User: Here are the target, an SH3 domain-containing protein from Bacillaceae, and an antibody Fv designed against it.

Target: MANSSRKATVRNKEVCTYARPSKKAIIVKHYDKGVQLTVYPIIKGWYELRPVDVDGIMNTEFIEESEIKFN

Starting design: VH: QVQLVQSGAEVKKPGASVKVSCKASGYTFTSRLMHWVRQAPGQGLEWMGWISPNRGTTNFAQIFQGRVTLTRDTSISTAYMDLNRLKSDDTAVYYCARLPPLIGGTSDEADGVWGAGTTVTVSS VL: DIQMTQSPSSLSASVGDRVTITCQASQDVLDFVNWYQQQPGKAPKLLIYDASNLFTGVPSRFSGSGSGTDFTFTISSLQPEDIGTYYCQQDLSPDTFGGGTKLEIK

Co-folded model of the target and the binder:
């Protein structure tokens, strides 16, 4: 349940991820429509991404549910 | 209710420019892309571009690169489409529209709203 | 830009007929294809989004299917009010409409 990941696709243009599950938080990254993501449930309306950067460090990002669709 | 109200018809000569306005109401203007689509008489729909009203960023069909400019004024919830170096084959109805994408896996009526269109006639 | 090849360009059918329209994308667009109806003198209206989802308030006789490059739009039982021109659209990158299918009632 809480640990289940889901495959999702970015469904909108101009999509951002945030440092916290809030549109008022700092924007972390931009994603193009059609990009495939692995997302984890966190709170209502938001999903967590756990990307790993080129240095092997996981940088948590948060995306709104409305910006993705599940595969 | 979501509405997109466009400026009136224009008659232009070849080589001129035209600016069409699209005033949005009934939703948060900065929350959705604004698309521009045209249709020549008896022809199909031709996508021109979109603008993000929040960021001011744009994307255009390749055939319109360098001729079309999309702008907006967020203080009056209005998007603008400027087309320059007009040719007779630019004669068309120009629409602004909110096209998909959709929210939460369920579409709503707001995500299919088109303006009534603005007729631009380019004649020599 | 991704090309959308729509077939047929026109068709004529009787009330009650099953009508099928196809679109082929020049490259993989996943399921990001929408279908619109345009009646004469009116702006287009959305019928199907993301290949197969029926837009709110659209009659259930309309449906869509497909993914990747090949997409199909179907009217299960044609009604007189379904006359008009139908367009597919990919909206993955950037956006492209098909050439349209003019539907007439015999």
């Amino acid at each position: 349940m809480a640990n289940s990941s889901r495959k999702a696709t970015v469904r909108n243009k101009e999509v951002c991820t945030y440092a916290r599950p809030s549109k008022k938080a700092i924007i972390v990254k931009h994603y193009d429509k059609g990009v495939q993501l692995t997302v984890y449930p966190i709170i209502k309306g938001w999903y967590e991404l756990r990307p790993v950067d080129v240095d092997g460090i996981m940088n948590t990002e948060f995306i709104e549910e409305s910006e993705i669709k599940f595969n | 209710q979501v509405q997109l109200v466009q400026s009136g018809a224009e008659v232009k000569k070849p080589g001129a420019s035209v600016k069409v306005s699209c005033k949005a109401s009934g939703y948060t203007f900065t929350s959705r892309l604004m698309h521009w689509v045209r249709q020549a008489p008896g022809q199909g729909l031709e996508w021109m571009g979109w603008i993000s009203p929040n960021r001011g960023t744009t994307n255009f069909a390749q055939i319109f690169q360098g001729r079309v400019t999309l702008t907006r004024d967020t203080s009056i919830s209005t998007a603008y489409m400027d087309l320059n170096r007009l040719k007779s084959d630019d004669t068309a109805v120009y629409y602004c529209a909110r096209l998909p994408p959709l929210i939460g896996g369920t579409s709503d009526e707001a995500d299919g709203v088109w303006g009534a269109g603005t007729t631009v006639t380019v004649s020599s | 830009d991704i090309q959308m090849t729509q077939s047929p360009s026109s068709l004529s059918a009787s009330v009650g007929d099953r009508v099928t329209i196809t679109c082929q994308a020049s490259q993989d667009v996943l399921d990001f294809v929408n279908w619109y109806q345009q009646q004469p003198g009116k702006a287009p209206k959305l019928l199907i989004y993301d290949a197969s989802n029926l837009f709110t308030g659209v009659p259930s006789r309309f449906s869509g299917s497909g993914s990747g490059t090949d997409f199909t739009f179907t009217i299960s039982s044609l009604q007189p009010e379904d006359i008009g021109t139908y367009y597919c659209q990919q909206d993955l990158s950037p956006d492209t409409f098909g050439g349209g299918t003019k539907l007439e009632i015999k």

How does the design sit?

Expert: The structures and binding effects here are all model predictions, with no assay behind them. Binder residues carry HC or LC for heavy or light chain, and unprefixed residues are the target's. Numbering runs sequentially along each chain, without an antibody scheme.

The Fv covers a mostly basic patch around the target loop R11 to E14. HC L33 and HC W50 lie against K13, while HC W50, HC S52, HC R55 and HC T57 surround E14. LC F32 nestles among T9, R11, K33 and K69. Acidic side chains form salt bridges: LC D31 to K69, LC D50 to R11 and K69, LC D91 to K33, and LC D95 to K13.

User: Say whether HC F29Y with HC P101D raises binding.

Expert: It does, by prediction, and this variant becomes the running best. HC 29 makes no steady target contact either way. In CDR-H3, the proline rests against N12, whereas the aspartate only brushes N12, K13 and K33. HC S52 gains a hydrogen bond to E14, while LC D50 loses its bridge to R11 and LC D91 its backbone bond to K33. Negative charge near the lysines may help, but neither substitution is isolated.

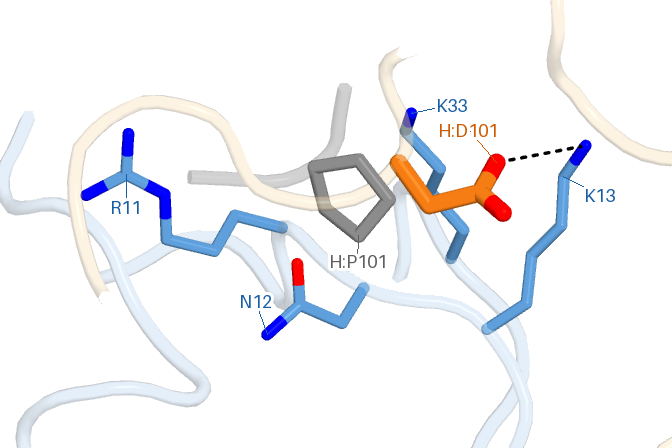
HC P101D beside target R11, N12, K13 and K33, with the old side chain gray, the new one orange and target residues blue. Dashes in these pictures mark polar contacts in a single prediction; some don't hold up in repeat predictions, and the text doesn't count them.

User: True or false: relative to the running best, HC D101W with LC F32G would favor binding.

Expert: False; it is predicted to disfavor binding strongly, and no reliable pose emerges. Glycine removes the ring lying among T9, R11, K33 and K69, a plausible cost, though the bulky tryptophan may also contribute.

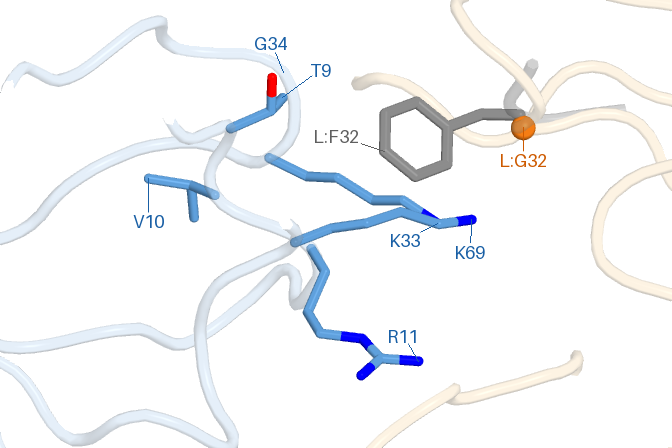
LC F32G with target T9, R11, K33 and K69.

User: Is the binder worse than the running best after HC S52T and HC D101S?

Expert: Yes, it is predicted to bind worse. HC T52 touches E14 without the serine's hydrogen bond, and HC S101 only grazes N12. The pose shifts, and LC D91 loses its backbone bond to K13. The lost bonds or the lost charge could be responsible.

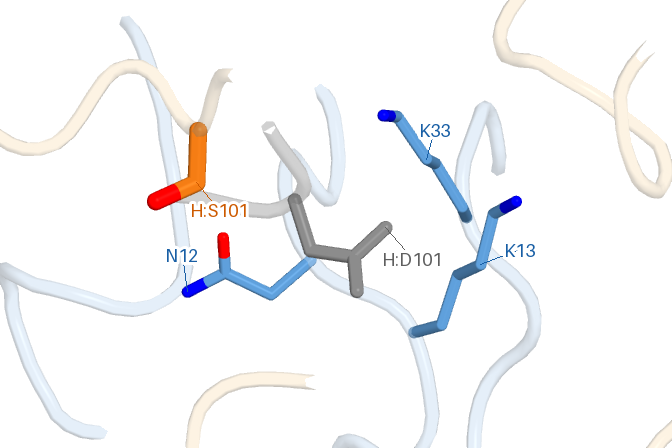
HC D101S with target N12, K13 and K33.

User: If the running best acquires HC L33F, LC F32W and LC S93N, which way would binding move?

Expert: Sharply downward, the prediction says. The variant cannot be placed with confidence, so its contacts are unknown. HC L33 and LC F32 already sit against the target, and larger side chains may crowd it; LC S93 only skims K13.

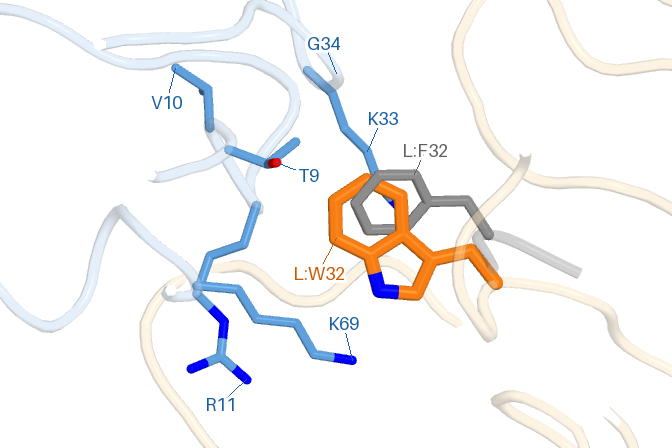
LC F32W with target T9, R11, K33 and K69.

User: Claim: the variant with HC L102F and LC D91R binds better than the running best. Agree or disagree?

Expert: Disagree; its computed binding is far worse, with no dependable pose. LC D91 forms a salt bridge with K33, and arginine would bring positive charge to that lysine. Repulsion is a reasonable guess, although enlarging HC L102, which lightly touches R11, N12 and S66, could also matter.

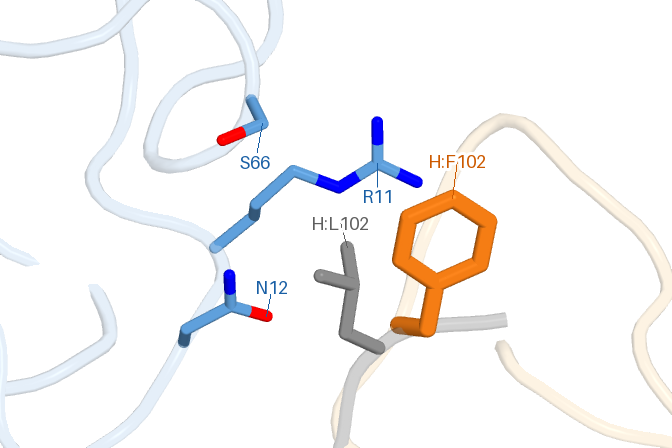
HC L102F laid onto the earlier design's pose, with target R11, N12 and S66.

User: Does combining HC T57Y, HC D101W and HC L102N improve binding, or is it a liability?

Expert: It's a predicted liability. It replaces the threonine that hydrogen-bonds to E14, removes an acid near the target's lysines and makes a lightly contacting leucine polar. The pose is too uncertain to show which matters.

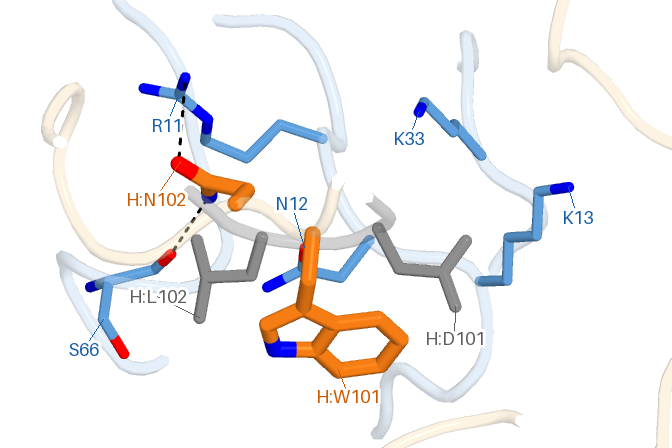
HC L102N and HC D101W with target R11, N12, K13, K33 and S66.

User: Say whether HC L33F with LC S93E raises binding.

Expert: It doesn't; predicted binding falls steeply. A glutamate near K13 looks attractive on paper, but the pair yields no trustworthy pose. Phenylalanine may fit poorly where HC L33 meets K13, though both variants carrying it also alter LC S93.

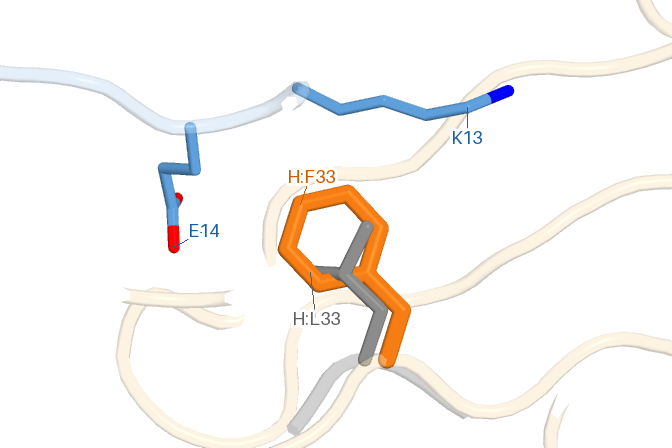
HC L33F with target K13 and E14.

User: True or false: HC W50Q, HC L102W and LC F32Y together would favor binding over the running best.

Expert: False; they are expected to disfavor it greatly, and the placement is unresolved. Glutamine gives up the broad ring that HC W50 lays against K13 and E14, while the other substitutions add bulk near R11. Any of these could hurt.

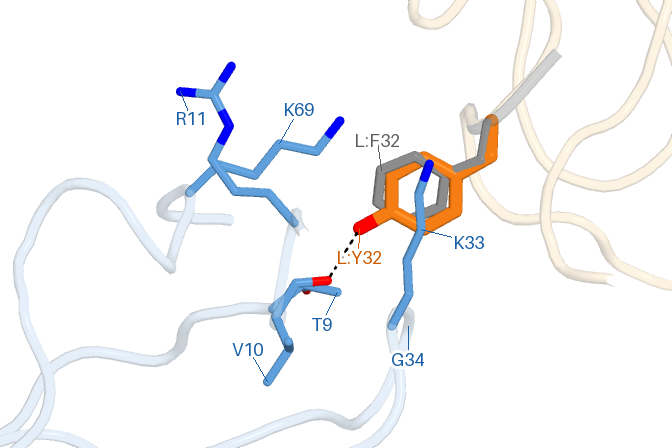
LC F32Y with target T9, R11, K33 and K69.

User: Is the binder worse than the running best after HC D101Y, LC F32Y and LC D91E?

Expert: Yes, far worse in the prediction, with no convincing pose. The LC substitutions are conservative, adding a hydroxyl to the ring and a methylene to the acid. Both positions contact K33, so the fit there may be tight, but HC D101Y also trades a nearby charge for bulk.

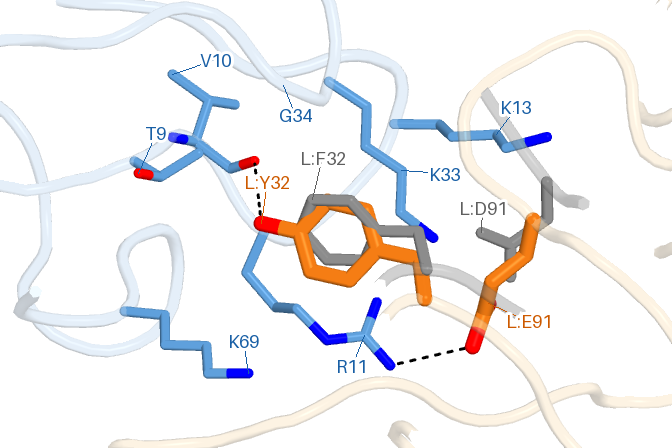
LC F32Y and LC D91E with target R11, K13, K33 and K69.

User: Suppose the running best acquires HC D108V, HC E109D and HC D111M. Which direction would binding move?

Expert: Upward, by prediction, and this becomes the running best. None of the old side chains holds a steady target contact. Now the pose shifts, and HC D109 hydrogen-bonds to N12 and the K13 backbone and forms a salt bridge with K33. HC V108 brushes R11 and N12, while HC M111 makes no lasting contact.

Nearby, HC T106 settles against R11, and HC S107 gains backbone hydrogen bonds to R11 and N12. The HC S52 bond to E14 and the LC D50 bridge to K69 are lost. Closer engagement of CDR-H3 probably outweighs those losses, though the credit belongs to the substitutions as a group.

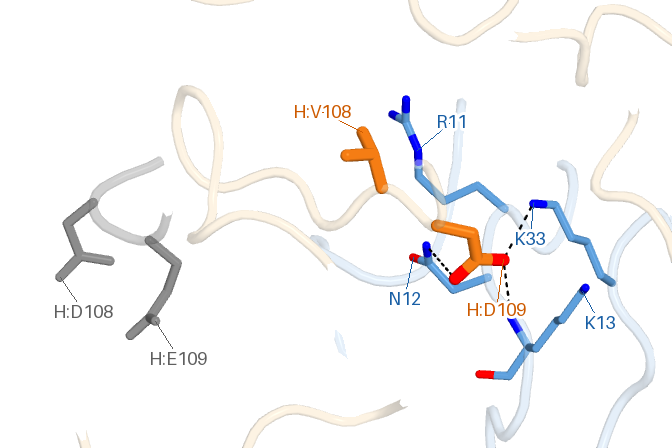
HC E109D and HC D108V, with the old binder laid onto the new pose, beside target R11, N12, K13 and K33.

User: Claim: HC R32N, LC D31I and LC L92Y make a better binder than the running best. Agree or disagree?

Expert: Disagree; modelled binding is much worse, and no pose is credible. Isoleucine cannot keep the LC D31 bridge to K69, and tyrosine may crowd K33 where LC L92 rests. HC R32 only grazes E67, but its replacement cannot be ruled out as a cause.

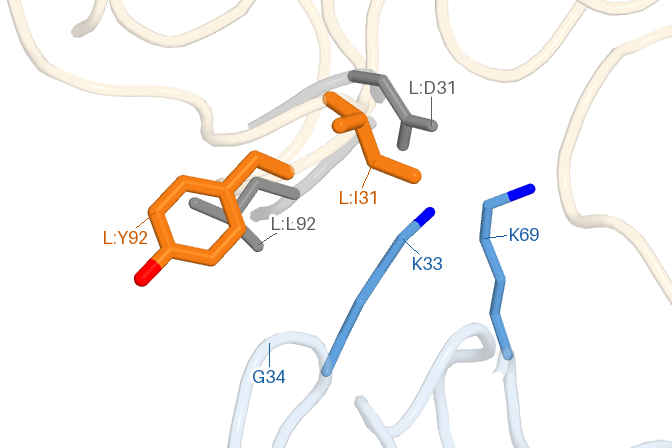
LC L92Y and LC D31I with target K33, G34 and K69.

User: Does HC R32L with LC L30S improve binding, or is it a liability?

Expert: It's a liability in the prediction. HC 32 loses its faint contact with E67, and LC 30 goes from skimming T9 and G34 to skimming K69. HC S52 regains its bond to E14, but HC T106 leaves R11 and HC S107 loses backbone bonds to N12 and S66. The cost may therefore be indirect, through a loosened CDR-H3.

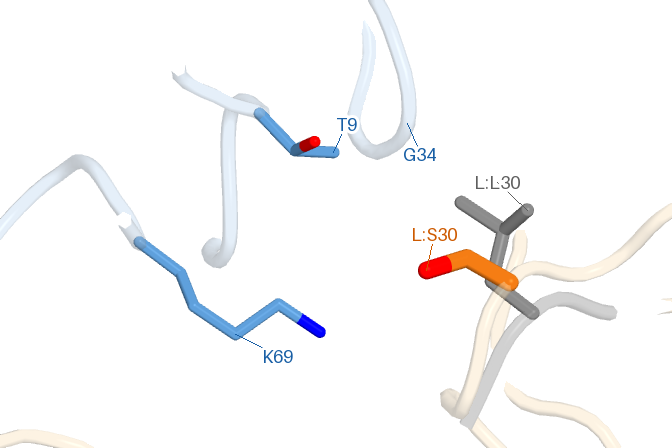
LC L30S with target T9, G34 and K69.

User: Say whether LC S93K with LC P94S raises binding.

Expert: It does, as computed, and both carry forward into the running best. In CDR-L3, LC 93 gives up a light touch on K13, and LC 94, previously without steady contact, picks one up. These contacts don't explain the gain.

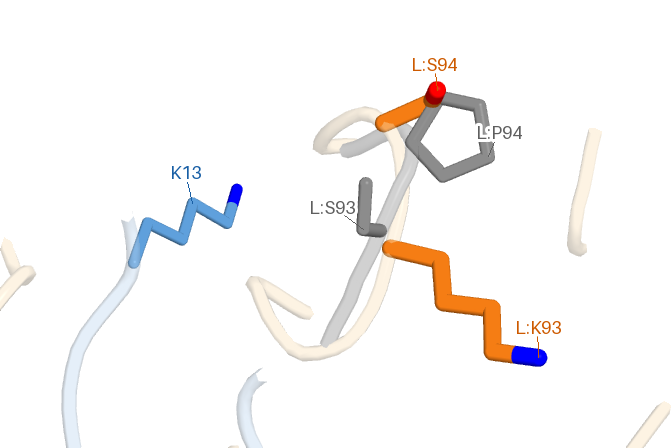
LC S93K and LC P94S with target K13.

User: True or false: relative to the running best, HC L33Y with LC D31S would favor binding.

Expert: False; it is predicted to disfavor binding. The leucine's packing against K13 gives way to the tyrosine's glancing contact with K13 and E14. LC S31 holds K69 by a hydrogen bond instead of a salt bridge, although LC D50 regains its own bridge there. Poorer packing on K13 is one possible cause.

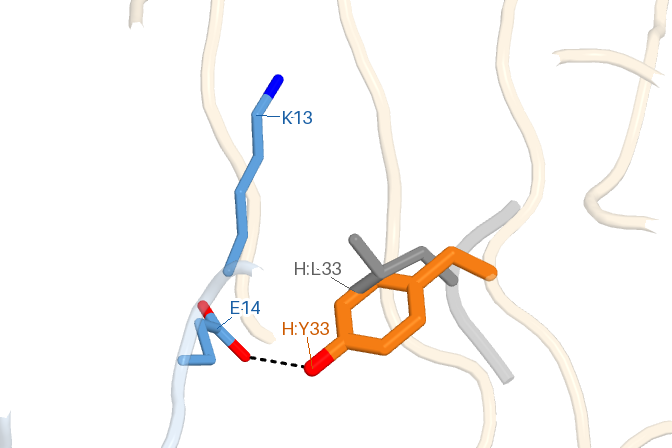
HC L33Y with target K13 and E14.

User: Is the binder worse than the running best after HC S52A and LC F32L?

Expert: Yes, it is expected to bind far worse. HC A52 sits more fully against E14 than the serine does, but LC L32 loses K69 while keeping R11 and K33. HC S107 and HC D109 also lose hydrogen bonds to N12, and HC S107 stops packing against S66. Leucine may be a poor stand-in for the flat ring, though its effect isn't isolated.

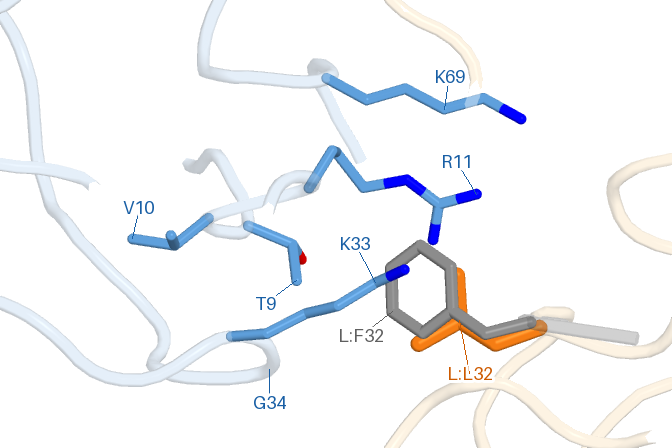
LC F32L with target R11, K33 and K69.

User: If the running best takes on HC L33Q and LC D31V, where would binding go?

Expert: Probably nowhere; predicted binding stays about flat, so the running best stands. HC Q33 exchanges packing on K13 for a hydrogen bond to E14, and LC V31 touches K69 instead of forming a salt bridge. HC S52 gains a bond to E14, while HC R55 loses its bridge there and LC F32 loses K69. The gains and losses may cancel.

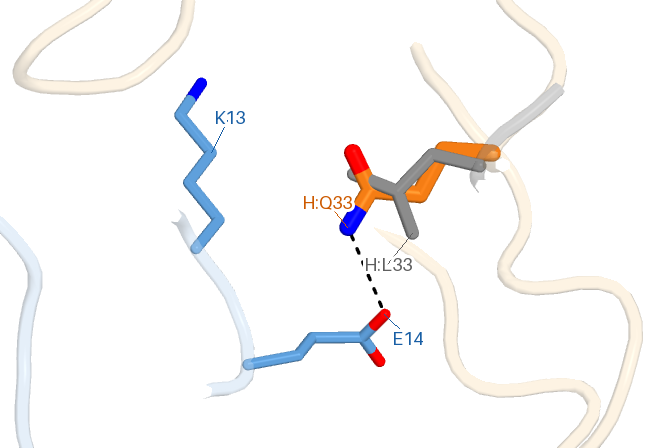
HC L33Q with target K13 and E14.

User: Claim: the variant with HC T57P and LC S94L beats the running best. Agree or disagree?

Expert: Disagree; it's predicted to be about equal and isn't kept. Proline rests against E14 without the threonine's hydrogen bond, while LC 94 goes from a light touch to a backbone bond with K13. The HC R55 bridge to E14 and LC L30 packing on G34 disappear. The contacts around E14 seem to allow some trading.

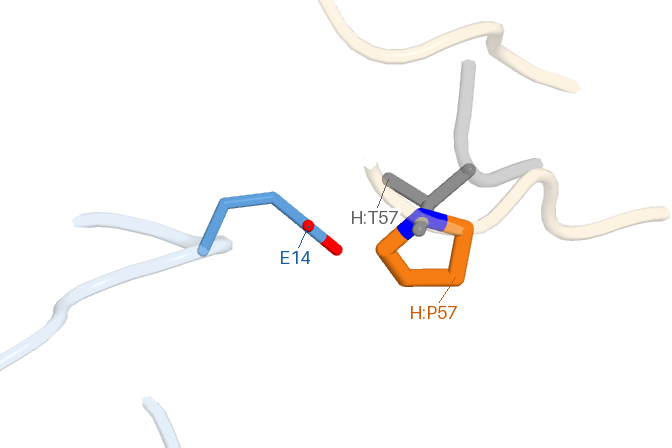
HC T57P with target E14.

User: Does combining HC R55P, HC D109S and LC F32M improve binding, or is it a liability?

Expert: It's a large predicted liability, with no reliable pose. Proline cannot reproduce the HC R55 links to E14 and H30. Serine lacks the charge that HC D109 offers K33, and methionine removes the ring against R11, K33 and K69. The separate costs are unknown.

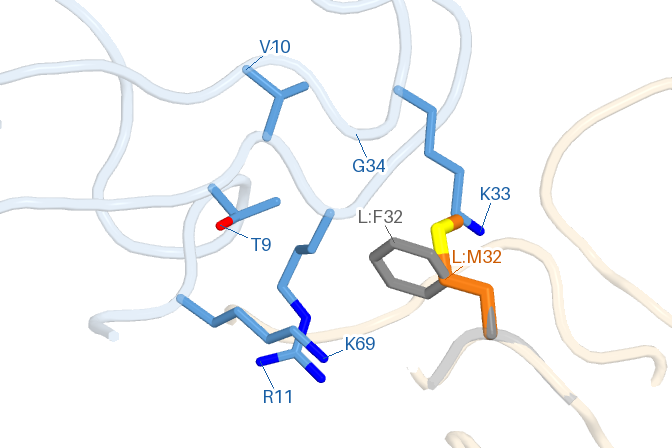
LC F32M laid onto the earlier design's pose, with target R11, K33 and K69.

User: Which design is best overall?

Expert: The one carrying HC F29Y, HC P101D, HC D108V, HC E109D, HC D111M, LC S93K and LC P94S. It is predicted to bind far better than the start, with moderate confidence in its interface.

Final design: VH: QVQLVQSGAEVKKPGASVKVSCKASGYTYTSRLMHWVRQAPGQGLEWMGWISPNRGTTNFAQIFQGRVTLTRDTSISTAYMDLNRLKSDDTAVYYCARLPDLIGGTSVDAMGVWGAGTTVTVSS VL: DIQMTQSPSSLSASVGDRVTITCQASQDVLDFVNWYQQQPGKAPKLLIYDASNLFTGVPSRFSGSGSGTDFTFTISSLQPEDIGTYYCQQDLKSDTFGGGTKLEIK

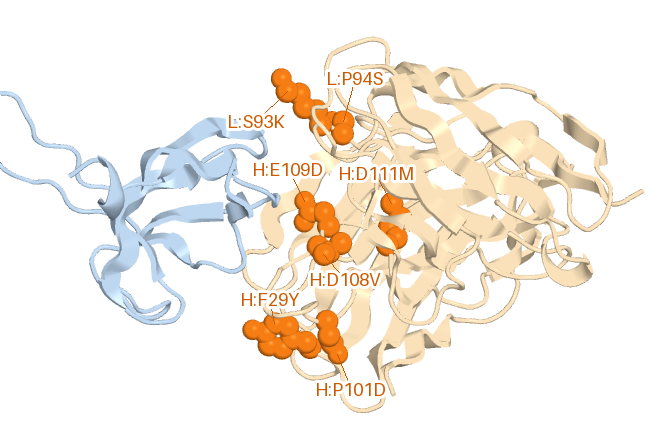
The whole final complex, with the target pale blue, the binder pale orange and side chains that differ from the start as orange spheres.

User: What does this target want from a binder?

Expert: The predictions favor short acidic side chains facing its basic residues: HC D109 and LC D91 at K33, LC D95 at K13, LC D50 at R11 and LC D31 at K69. Placement seems to matter more than net charge, since improved variants also remove acids or add a lysine at positions with little contact. They also favor a CDR-H3 lying along R11 and N12, with HC T106 packing and HC S107 and HC D109 supplying hydrogen bonds.

For packing, they favor phenylalanine at LC 32 and leucine at LC 92 against K33, with HC L33 and HC W50 against K13. HC R55 and HC T57 give E14 polar partners, though these bonds, like the LC D31 bridge, can be traded for other contacts with little predicted change.

They disfavor replacing LC F32, putting an aromatic ring at HC 33, lengthening LC D91 or reversing its charge, and loosening CDR-H3 from N12. Every variant combines substitutions, so each of these preferences is an inference.